Designing a helical minibinder against a PIN domain

This site on a PIN domain-containing protein from a Verrucomicrobiales bacterium poses a problem of mixed chemistry. Aromatic and aliphatic side chains lie among amides and positive charges, and a binder has to cover the oily surfaces while compensating any polar group it cuts off from water.

Target sequence: MKTAIDSSVLWCLIKRQPGFESWQQVLWRAGQDGELVVCPIVFAEISPAFTSANHTLQNLLKIGVRYEQLEPTSAYLAGEIHTAYRQAGGPRTNILPDFLIAAHARRQADRLAAVDRGYLRHFFPDLPVLAP

Starting binder sequence: DVLDFEKKIKKKVKELLAEVGEIMNSEMFQIEVKELVKKFKKELKKIQKSYDETGDEEKYKKLVEEAISKFMKDVLFLLLQFNAR

The predicted pose of the binder on its target:
Amino acid sequence: MKTAIDSSVLWCLIKRQPGFESWQQVLWRAGQDGELVVCPIVFAEISPAFTSANHTLQNLLKIGVRYEQLEPTSAYLAGEIHTAYRQAGGPRTNILPDFLIAAHARRQADRLAAVDRGYLRHFFPDLPVLAP
Amino acid sequence: DVLDFEKKIKKKVKELLAEVGEIMNSEMFQIEVKELVKKFKKELKKIQKSYDETGDEEKYKKLVEEAISKFMKDVLFLLLQFNAR
Repeated sequence: MKTAIDSSVLWCLIKRQPGFESWQQVLWRAGQDGELVVCPIVFAEISPAFTSANHTLQNLLKIGVRYEQLEPTSAYLAGEIHTAYRQAGGPRTNILPDFLIAAHARRQADRLAAVDRGYLRHFFPDLPVLAP
Repeated sequence: DVLDFEKKIKKKVKELLAEVGEIMNSEMFQIEVKELVKKFKKELKKIQKSYDETGDEEKYKKLVEEAISKFMKDVLFLLLQFNAR
């Protein structure tokens, strides 16, 4: 079982937001069941918490989280979903990063661990979402 | 053998805490590590009580291994939190 992790989960852990203990339990169990990964977009979004690329990577590795490159097929899927979103009247907002994160999980993992699931239910209904 | 199993477990915990202490020596970090140790010991007491009542050695070892794994991961999550800005 391979679990991609959204930035929302990592920020919850780093900032000790309400519910972070439940997320620690969830990620511990997911790590027992298989791999934990982040895509480049998630890595970039959490980088402000650390002092360098290596510092970020080493802290993720200590909790069992591996960096994973984005494949062209995943990037293409995100573009397709974004096109459909715009054609359905979706406003021009900074939502493409969310689509890239979800598309990576859909193509390159088995599920996505995420705090906010509203856009996932709508745009990625076939993507399993892991939560507490 | 249960005694050998418990000896290996104690060694793993000591090695992790020594390694983490070399990386992060903050007083607040050490206080929080002590709280994690208290929770871990409480969980081990619950597992020991279950073993005393059932005699199920395989369940005992499994539950202890899970408790150790979770404890060690919780310490590493705490380290992440202290290494972040």

The 85-residue binder lays its third helix along the site, from target Trp28, past Ile63, to the target loop carrying Phe50. All structures and outcomes here come from computational prediction, with nothing measured at the bench. Each trial starts from the baseline, the best design so far, and is compared with it.

Trial 1 puts tyrosine in place of Glu32, proline in place of Lys73 and isoleucine in place of Phe77, and the binder ranks far worse. In the baseline, Glu32 reaches from the second helix to form a salt bridge with target Arg16, while Lys73 and Phe77 meet target Ile63 and its neighbors. The variant cannot be placed reliably. Proline in mid-helix is a plausible cause, though its effect is not isolated.

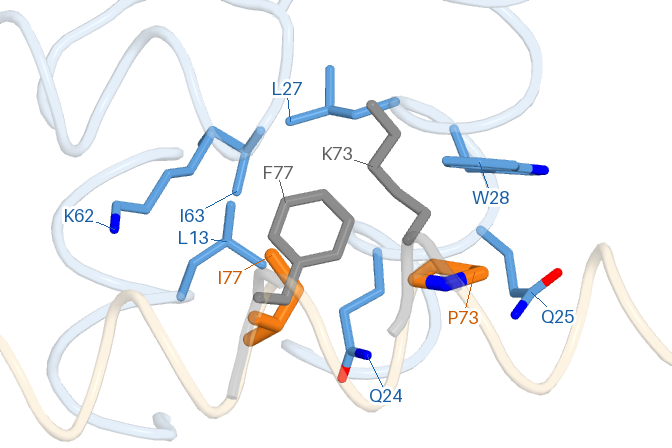
Isoleucine in place of Phe77 and proline in place of Lys73 near target Leu13, Trp28 and Ile63, with old side chains gray, new ones orange and target residues blue. These views use one predicted model apiece and draw its polar contacts as dashes; the text follows the consensus of the predictions, so the two can differ.

Trial 2, with leucine in place of Asp74, gives a far better predicted binder. This third-helix position trades a hydrogen bond to target Gln24 for packing against the same residue, and binder Lys70 gains a hydrogen bond to target Gln25. The carboxylate may cost more to strip of water than its bond repays, and leucine also favors a helix. Leu74 enters the baseline.

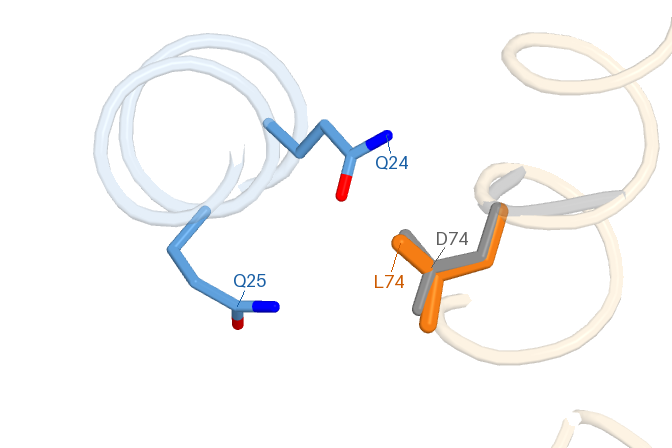
Leucine in place of Asp74, beside target Gln24 and Gln25.

Trial 3 has asparagine in place of Leu76 and ranks far worse. Both side chains rest against target Lys62, and asparagine adds a hydrogen bond to its backbone. However, binder Ser69, Lys70 and Leu79 lose their packing with target Trp28, Gln25 and Lys62, respectively. The helix seems to sit less snugly despite the new bond.

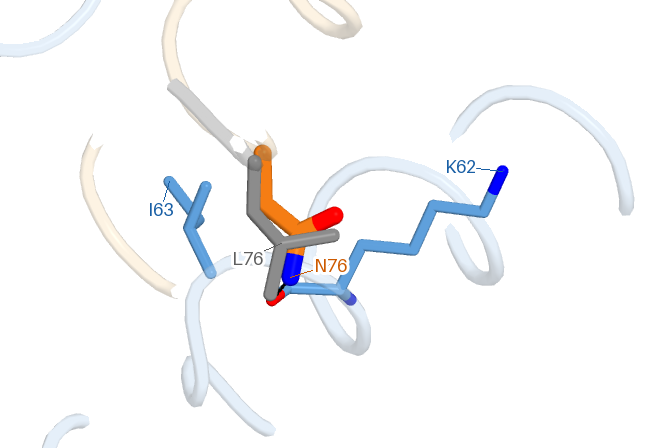
Asparagine in place of Leu76, beside target Lys62 and Ile63.

In trial 4, valine in place of Asn83 makes a poorer predicted binder. At the end of the third helix, Asn83 lies against target Asn59 and hydrogen bonds to it. Valine only grazes that area, and binder Ser69 and Lys70 also lose contacts. The pairing of the two amides probably helps position the helix.

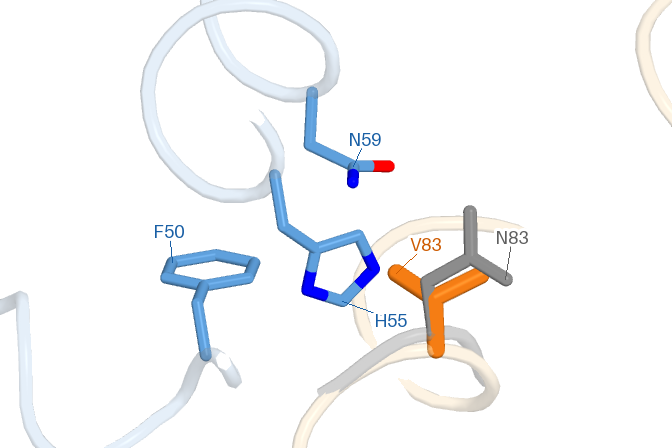
Valine in place of Asn83, near target Phe50, His55 and Asn59.

Trial 5 combines isoleucine in place of Phe77, valine in place of Leu78 and leucine in place of Phe82, and ranks far worse. The baseline's Phe77 contacts target Leu13, Gln24, Leu27 and Ile63, whereas the other two merely brush target Arg16. No dependable arrangement emerges for the variant, so contacts cannot show which substitution is responsible.

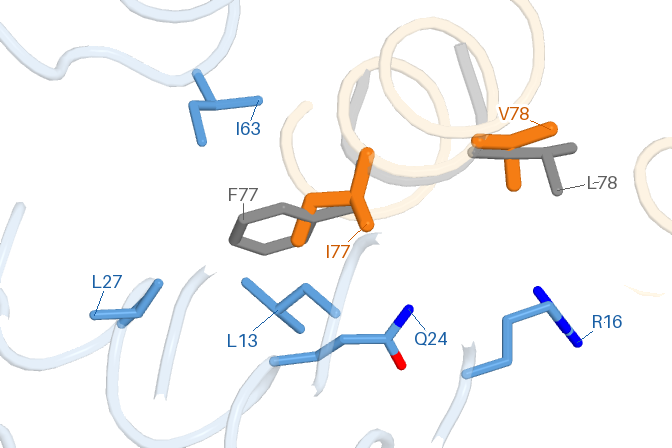
Isoleucine in place of Phe77 and valine in place of Leu78, near target Leu13, Arg16 and Ile63.

Trial 6 brings phenylalanine in place of Glu66, tyrosine in place of Gln81 and histidine in place of Asn83, for a far poorer predicted binder. Glu66 only skims target Trp28, but Gln81 hydrogen bonds to target Leu13 and Arg16, and Asn83 to target Asn59. Three new rings may be hard to accommodate, although the modelled complex is too uncertain to tell.

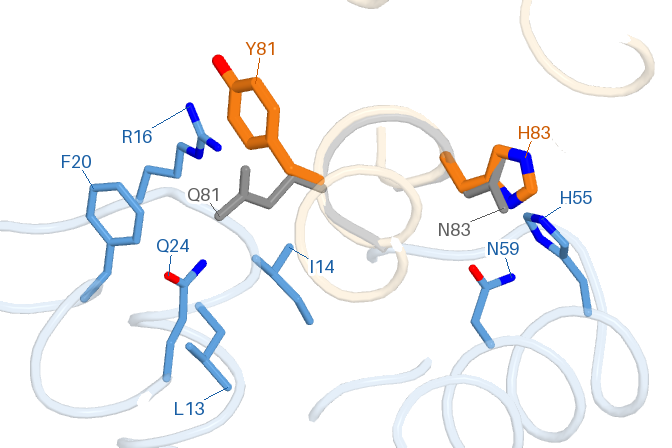
Tyrosine in place of Gln81 and histidine in place of Asn83, near target Leu13, Arg16 and Asn59.

With lysine in place of Arg85, trial 7 ranks about the same. The binder's terminal residue keeps its backbone-to-backbone hydrogen bond with target Ala49, losing a bond to the backbone of target Phe50 and gaining contact with target Thr51. Either long, positive side chain appears to serve, and the baseline keeps arginine.

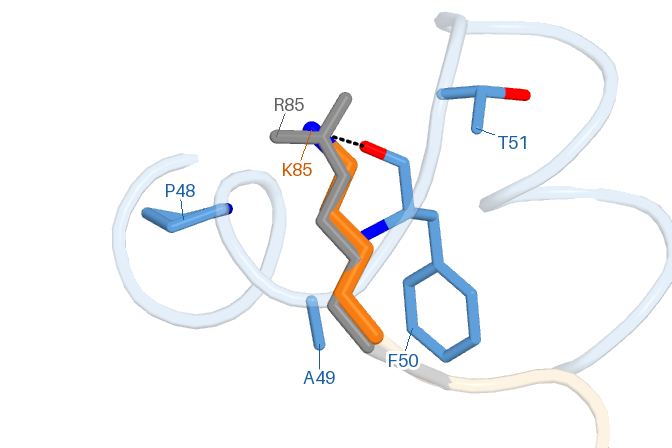
Lysine in place of Arg85, beside target Ala49, Phe50 and Thr51.

Trial 8 puts arginine in place of Lys11, phenylalanine in place of Lys73 and valine in place of Gln81, and the design ranks better. Phe73 gives up lysine's hydrogen bond to the backbone of target Ile63 but fits against target Gln24, Leu27, Trp28 and Ile63, a largely nonpolar patch that should suit a ring. Val81 still meets target Arg16, without glutamine's hydrogen bonds, and position 11 in the binder's first helix has no lasting target contact. Phe73 is the likeliest contributor, but it is not tested alone. All three join the baseline.

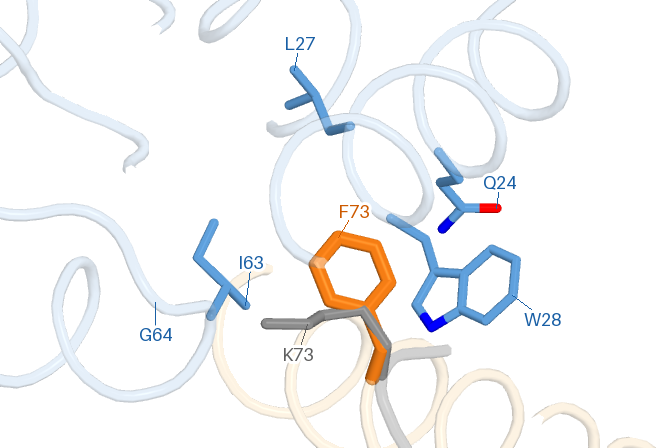
Phenylalanine in place of Lys73, among target Gln24, Leu27, Trp28 and Ile63.

In trial 9, methionine in place of Leu80 leaves the ranking essentially unchanged. Both side chains sit against target Phe50, Asn59 and Ile63, suggesting that this spot accepts either nonpolar shape. Leucine stays in the baseline.

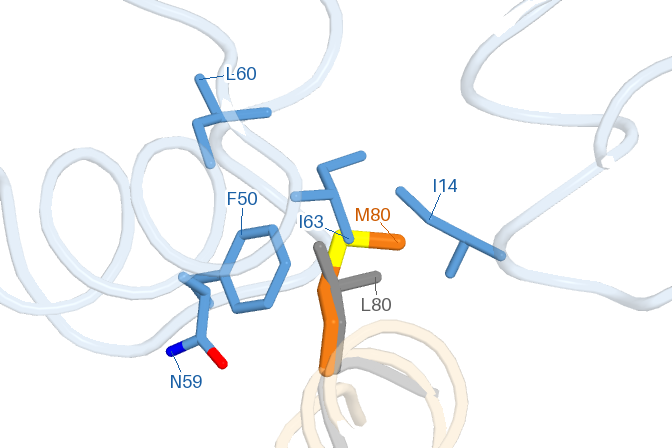
Methionine in place of Leu80, among target Phe50, Asn59 and Ile63.

Trial 10, with alanine in place of Lys49, alanine in place of Phe71 and lysine in place of Arg85, yields a poorer predicted binder. Lys85 retains the backbone bond to target Ala49, and neither alanine position steadily touches the target before or after. The contacts do not explain the drop; losing Phe71 might weaken the binder's own fold.

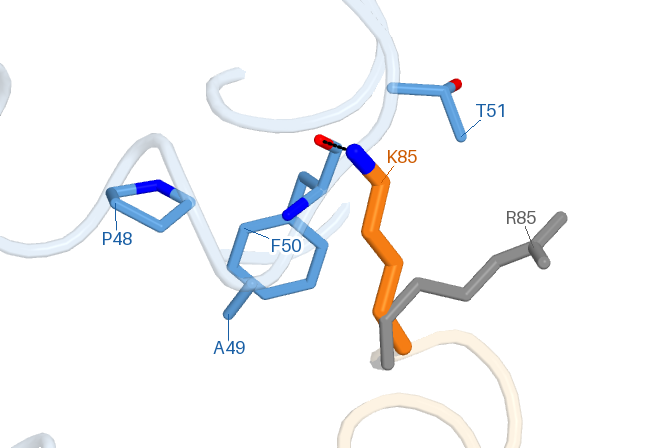
Lysine in place of Arg85, near target Pro48 through Thr51.

Trial 11 tests lysine in place of Arg85 alone on the current baseline, and the two designs rank about level. The bond to target Ala49 persists and contact with target Thr51 is added. This points to one or both alanines as the trouble in trial 10. Arginine is retained.

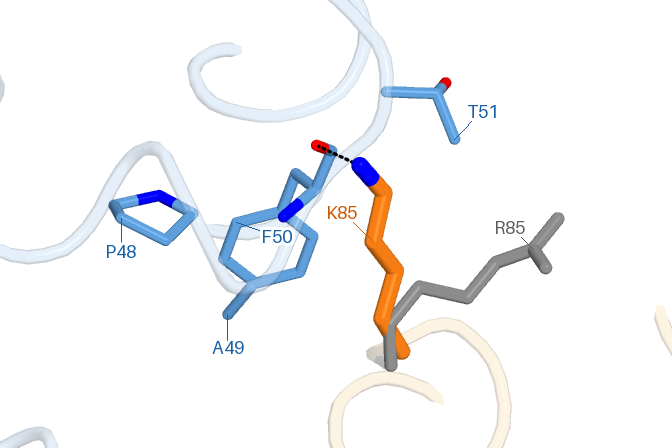
Lysine in place of Arg85, with target Ala49, Phe50 and Thr51.

Trial 12 has leucine in place of Glu32, phenylalanine in place of Leu76 and tyrosine in place of Phe82, and ranks far worse. Leu32 forfeits the salt bridge to target Arg16, Phe76 meets target Lys62 as leucine does, and Tyr82 makes no regular target contact. Gains elsewhere, including a salt bridge from binder Glu19 to target Lys62, do not compensate. The lost charge pair or the extra bulk at position 76 could be responsible.

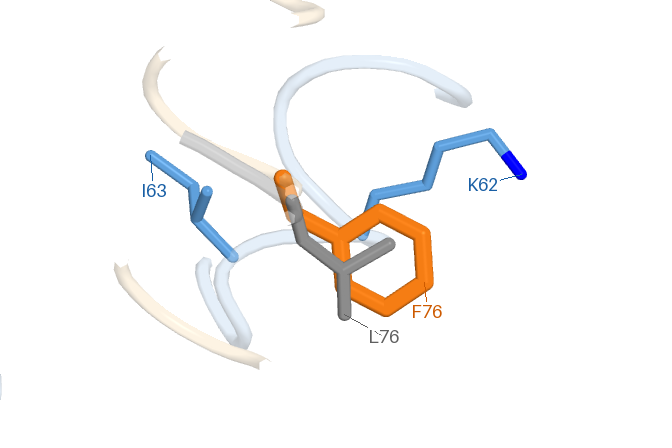
Phenylalanine in place of Leu76, beside target Lys62 and Ile63.

In trial 13, tyrosine in place of Leu78, glutamine in place of Phe82 and isoleucine in place of Arg85 give a far poorer predicted binder. Tyr78 makes only glancing contacts, Gln82 loses a faint one with target Arg16, and Ile85 keeps the bond to target Ala49. Binder Ser69 and Val81 stop packing against target Trp28 and Arg16, respectively. These modest shifts do not readily explain so large a fall.

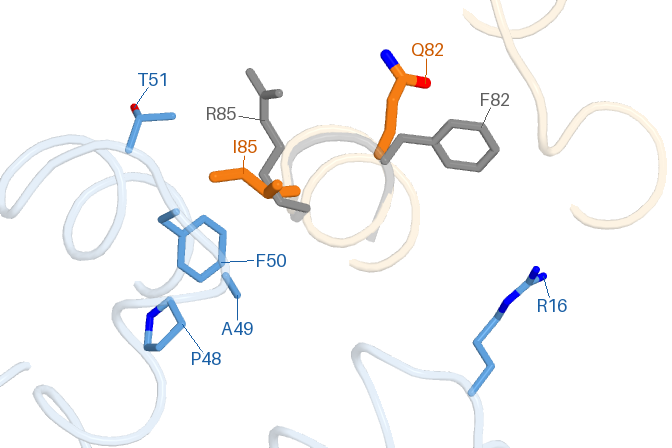
Isoleucine in place of Arg85 and glutamine in place of Phe82, near target Arg16, Ala49 and Thr51.

Trial 14 brings aspartate in place of Glu32, histidine in place of Glu66 and valine in place of Leu74, and it ranks worse. The three positions keep their respective target partners, Arg16, Trp28 and Gln24, so the contacts offer no explanation. Shorter reach or valine's weaker preference for helices might matter.

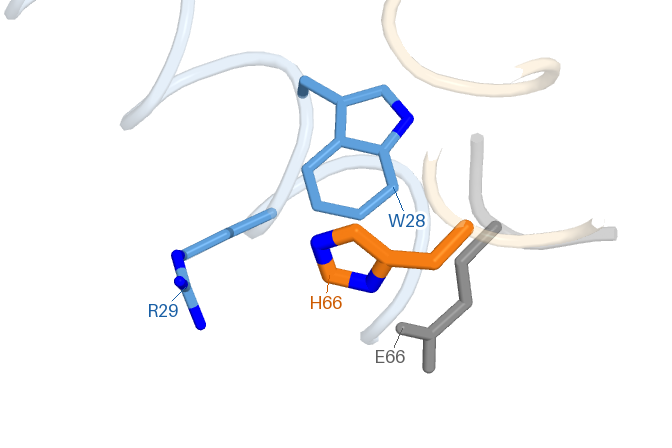
Histidine in place of Glu66, beside target Trp28 and Arg29.

With phenylalanine in place of Ser69, histidine in place of Val81 and leucine in place of Phe82, trial 15 ranks far worse. Phe69 still touches target Trp28 but cannot make serine's hydrogen bonds to it and to target Gln32. His81 adds a bond to the backbone of target Ile14, while packing is gained and lost elsewhere along the helix. Losing the small hydroxyl side chain is one possible cause.

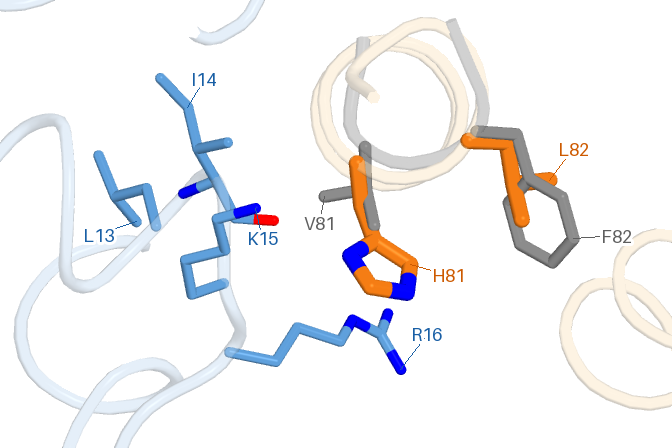
Histidine in place of Val81 and leucine in place of Phe82, near target Ile14 and Arg16.

Trial 16 combines leucine in place of Lys70, valine in place of Phe77 and methionine in place of Leu80, and is a better predicted binder. Leu70 exchanges a hydrogen bond to target Gln25 for packing and stays against target Trp28. Val77 keeps target Ile63 but loses target Leu13, while Met80 additionally reaches target Ile14. Binder Glu19 also gains a salt bridge to target Lys62. Since methionine alone is neutral, the gain presumably involves the other substitutions, perhaps with valine making room for it. All three enter the baseline.

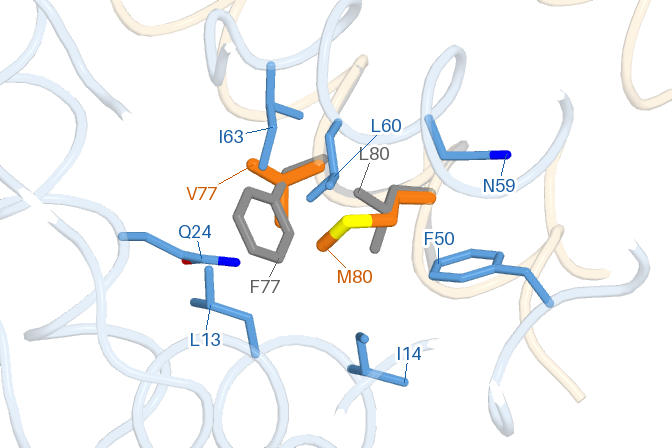
Methionine in place of Leu80 and valine in place of Phe77, among target Leu13, Ile14, Phe50 and Ile63.

Trial 17 puts alanine in place of Phe71, asparagine in place of Leu76 and lysine in place of Arg85, and ranks far worse. Asn76 again bonds to the backbone of target Lys62, Lys85 keeps arginine's contacts, and position 71 has no steady target partner. Binder Met80 loses target Ile14, and binder Ala84 loses target Phe50. Trial 3 makes asparagine the leading suspect, though Ala71 may contribute.

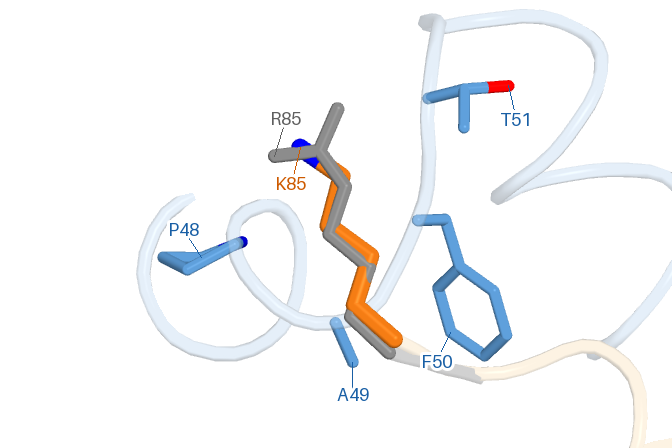
Lysine in place of Arg85, alongside target Ala49, Phe50 and Thr51.

The best design overall is that of trial 16, which ranks far better than the start and has a confidently predicted interface. It carries Arg11, Leu70, Phe73, Leu74, Val77, Met80 and Val81.

Final binder sequence: DVLDFEKKIKRKVKELLAEVGEIMNSEMFQIEVKELVKKFKKELKKIQKSYDETGDEEKYKKLVEEAISLFMFLVLVLLMVFNAR

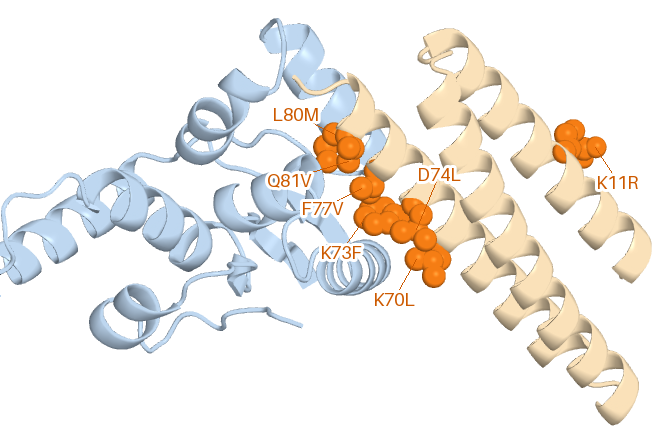
The whole final complex, with the target pale blue, the binder pale orange and side chains that differ from the start as orange spheres.

The predictions favor a mostly nonpolar face on the binder's third helix. The clearest evidence is for leucine at 74, against target Gln24, and leucine at 76, against target Lys62. Support from combined substitutions extends to leucine at 70 and phenylalanine at 73 around target Trp28, valine at 77 on target Ile63, and valine at 81 by target Ile14. Position 80 suits leucine or methionine, between target Phe50 and Ile63.

Around that face, the favored designs keep specific polar links: binder Ser69 to target Trp28 and Gln32, binder Asn83 to target Asn59, and binder Glu32 to target Arg16, joined in the final design by binder Glu19 to target Lys62. Position 85 holds target Ala49 through its backbone and accepts arginine or lysine.

The predictions disfavor aspartate at 74, asparagine at 76 and valine at 83. With less certainty, they argue against proline within the helix and against replacing Phe71 or Phe82, which have little target contact but are changed only in designs that rank worse. An extra hydrogen bond on the central face is no guarantee of better predicted binding, especially when it comes at the expense of packing.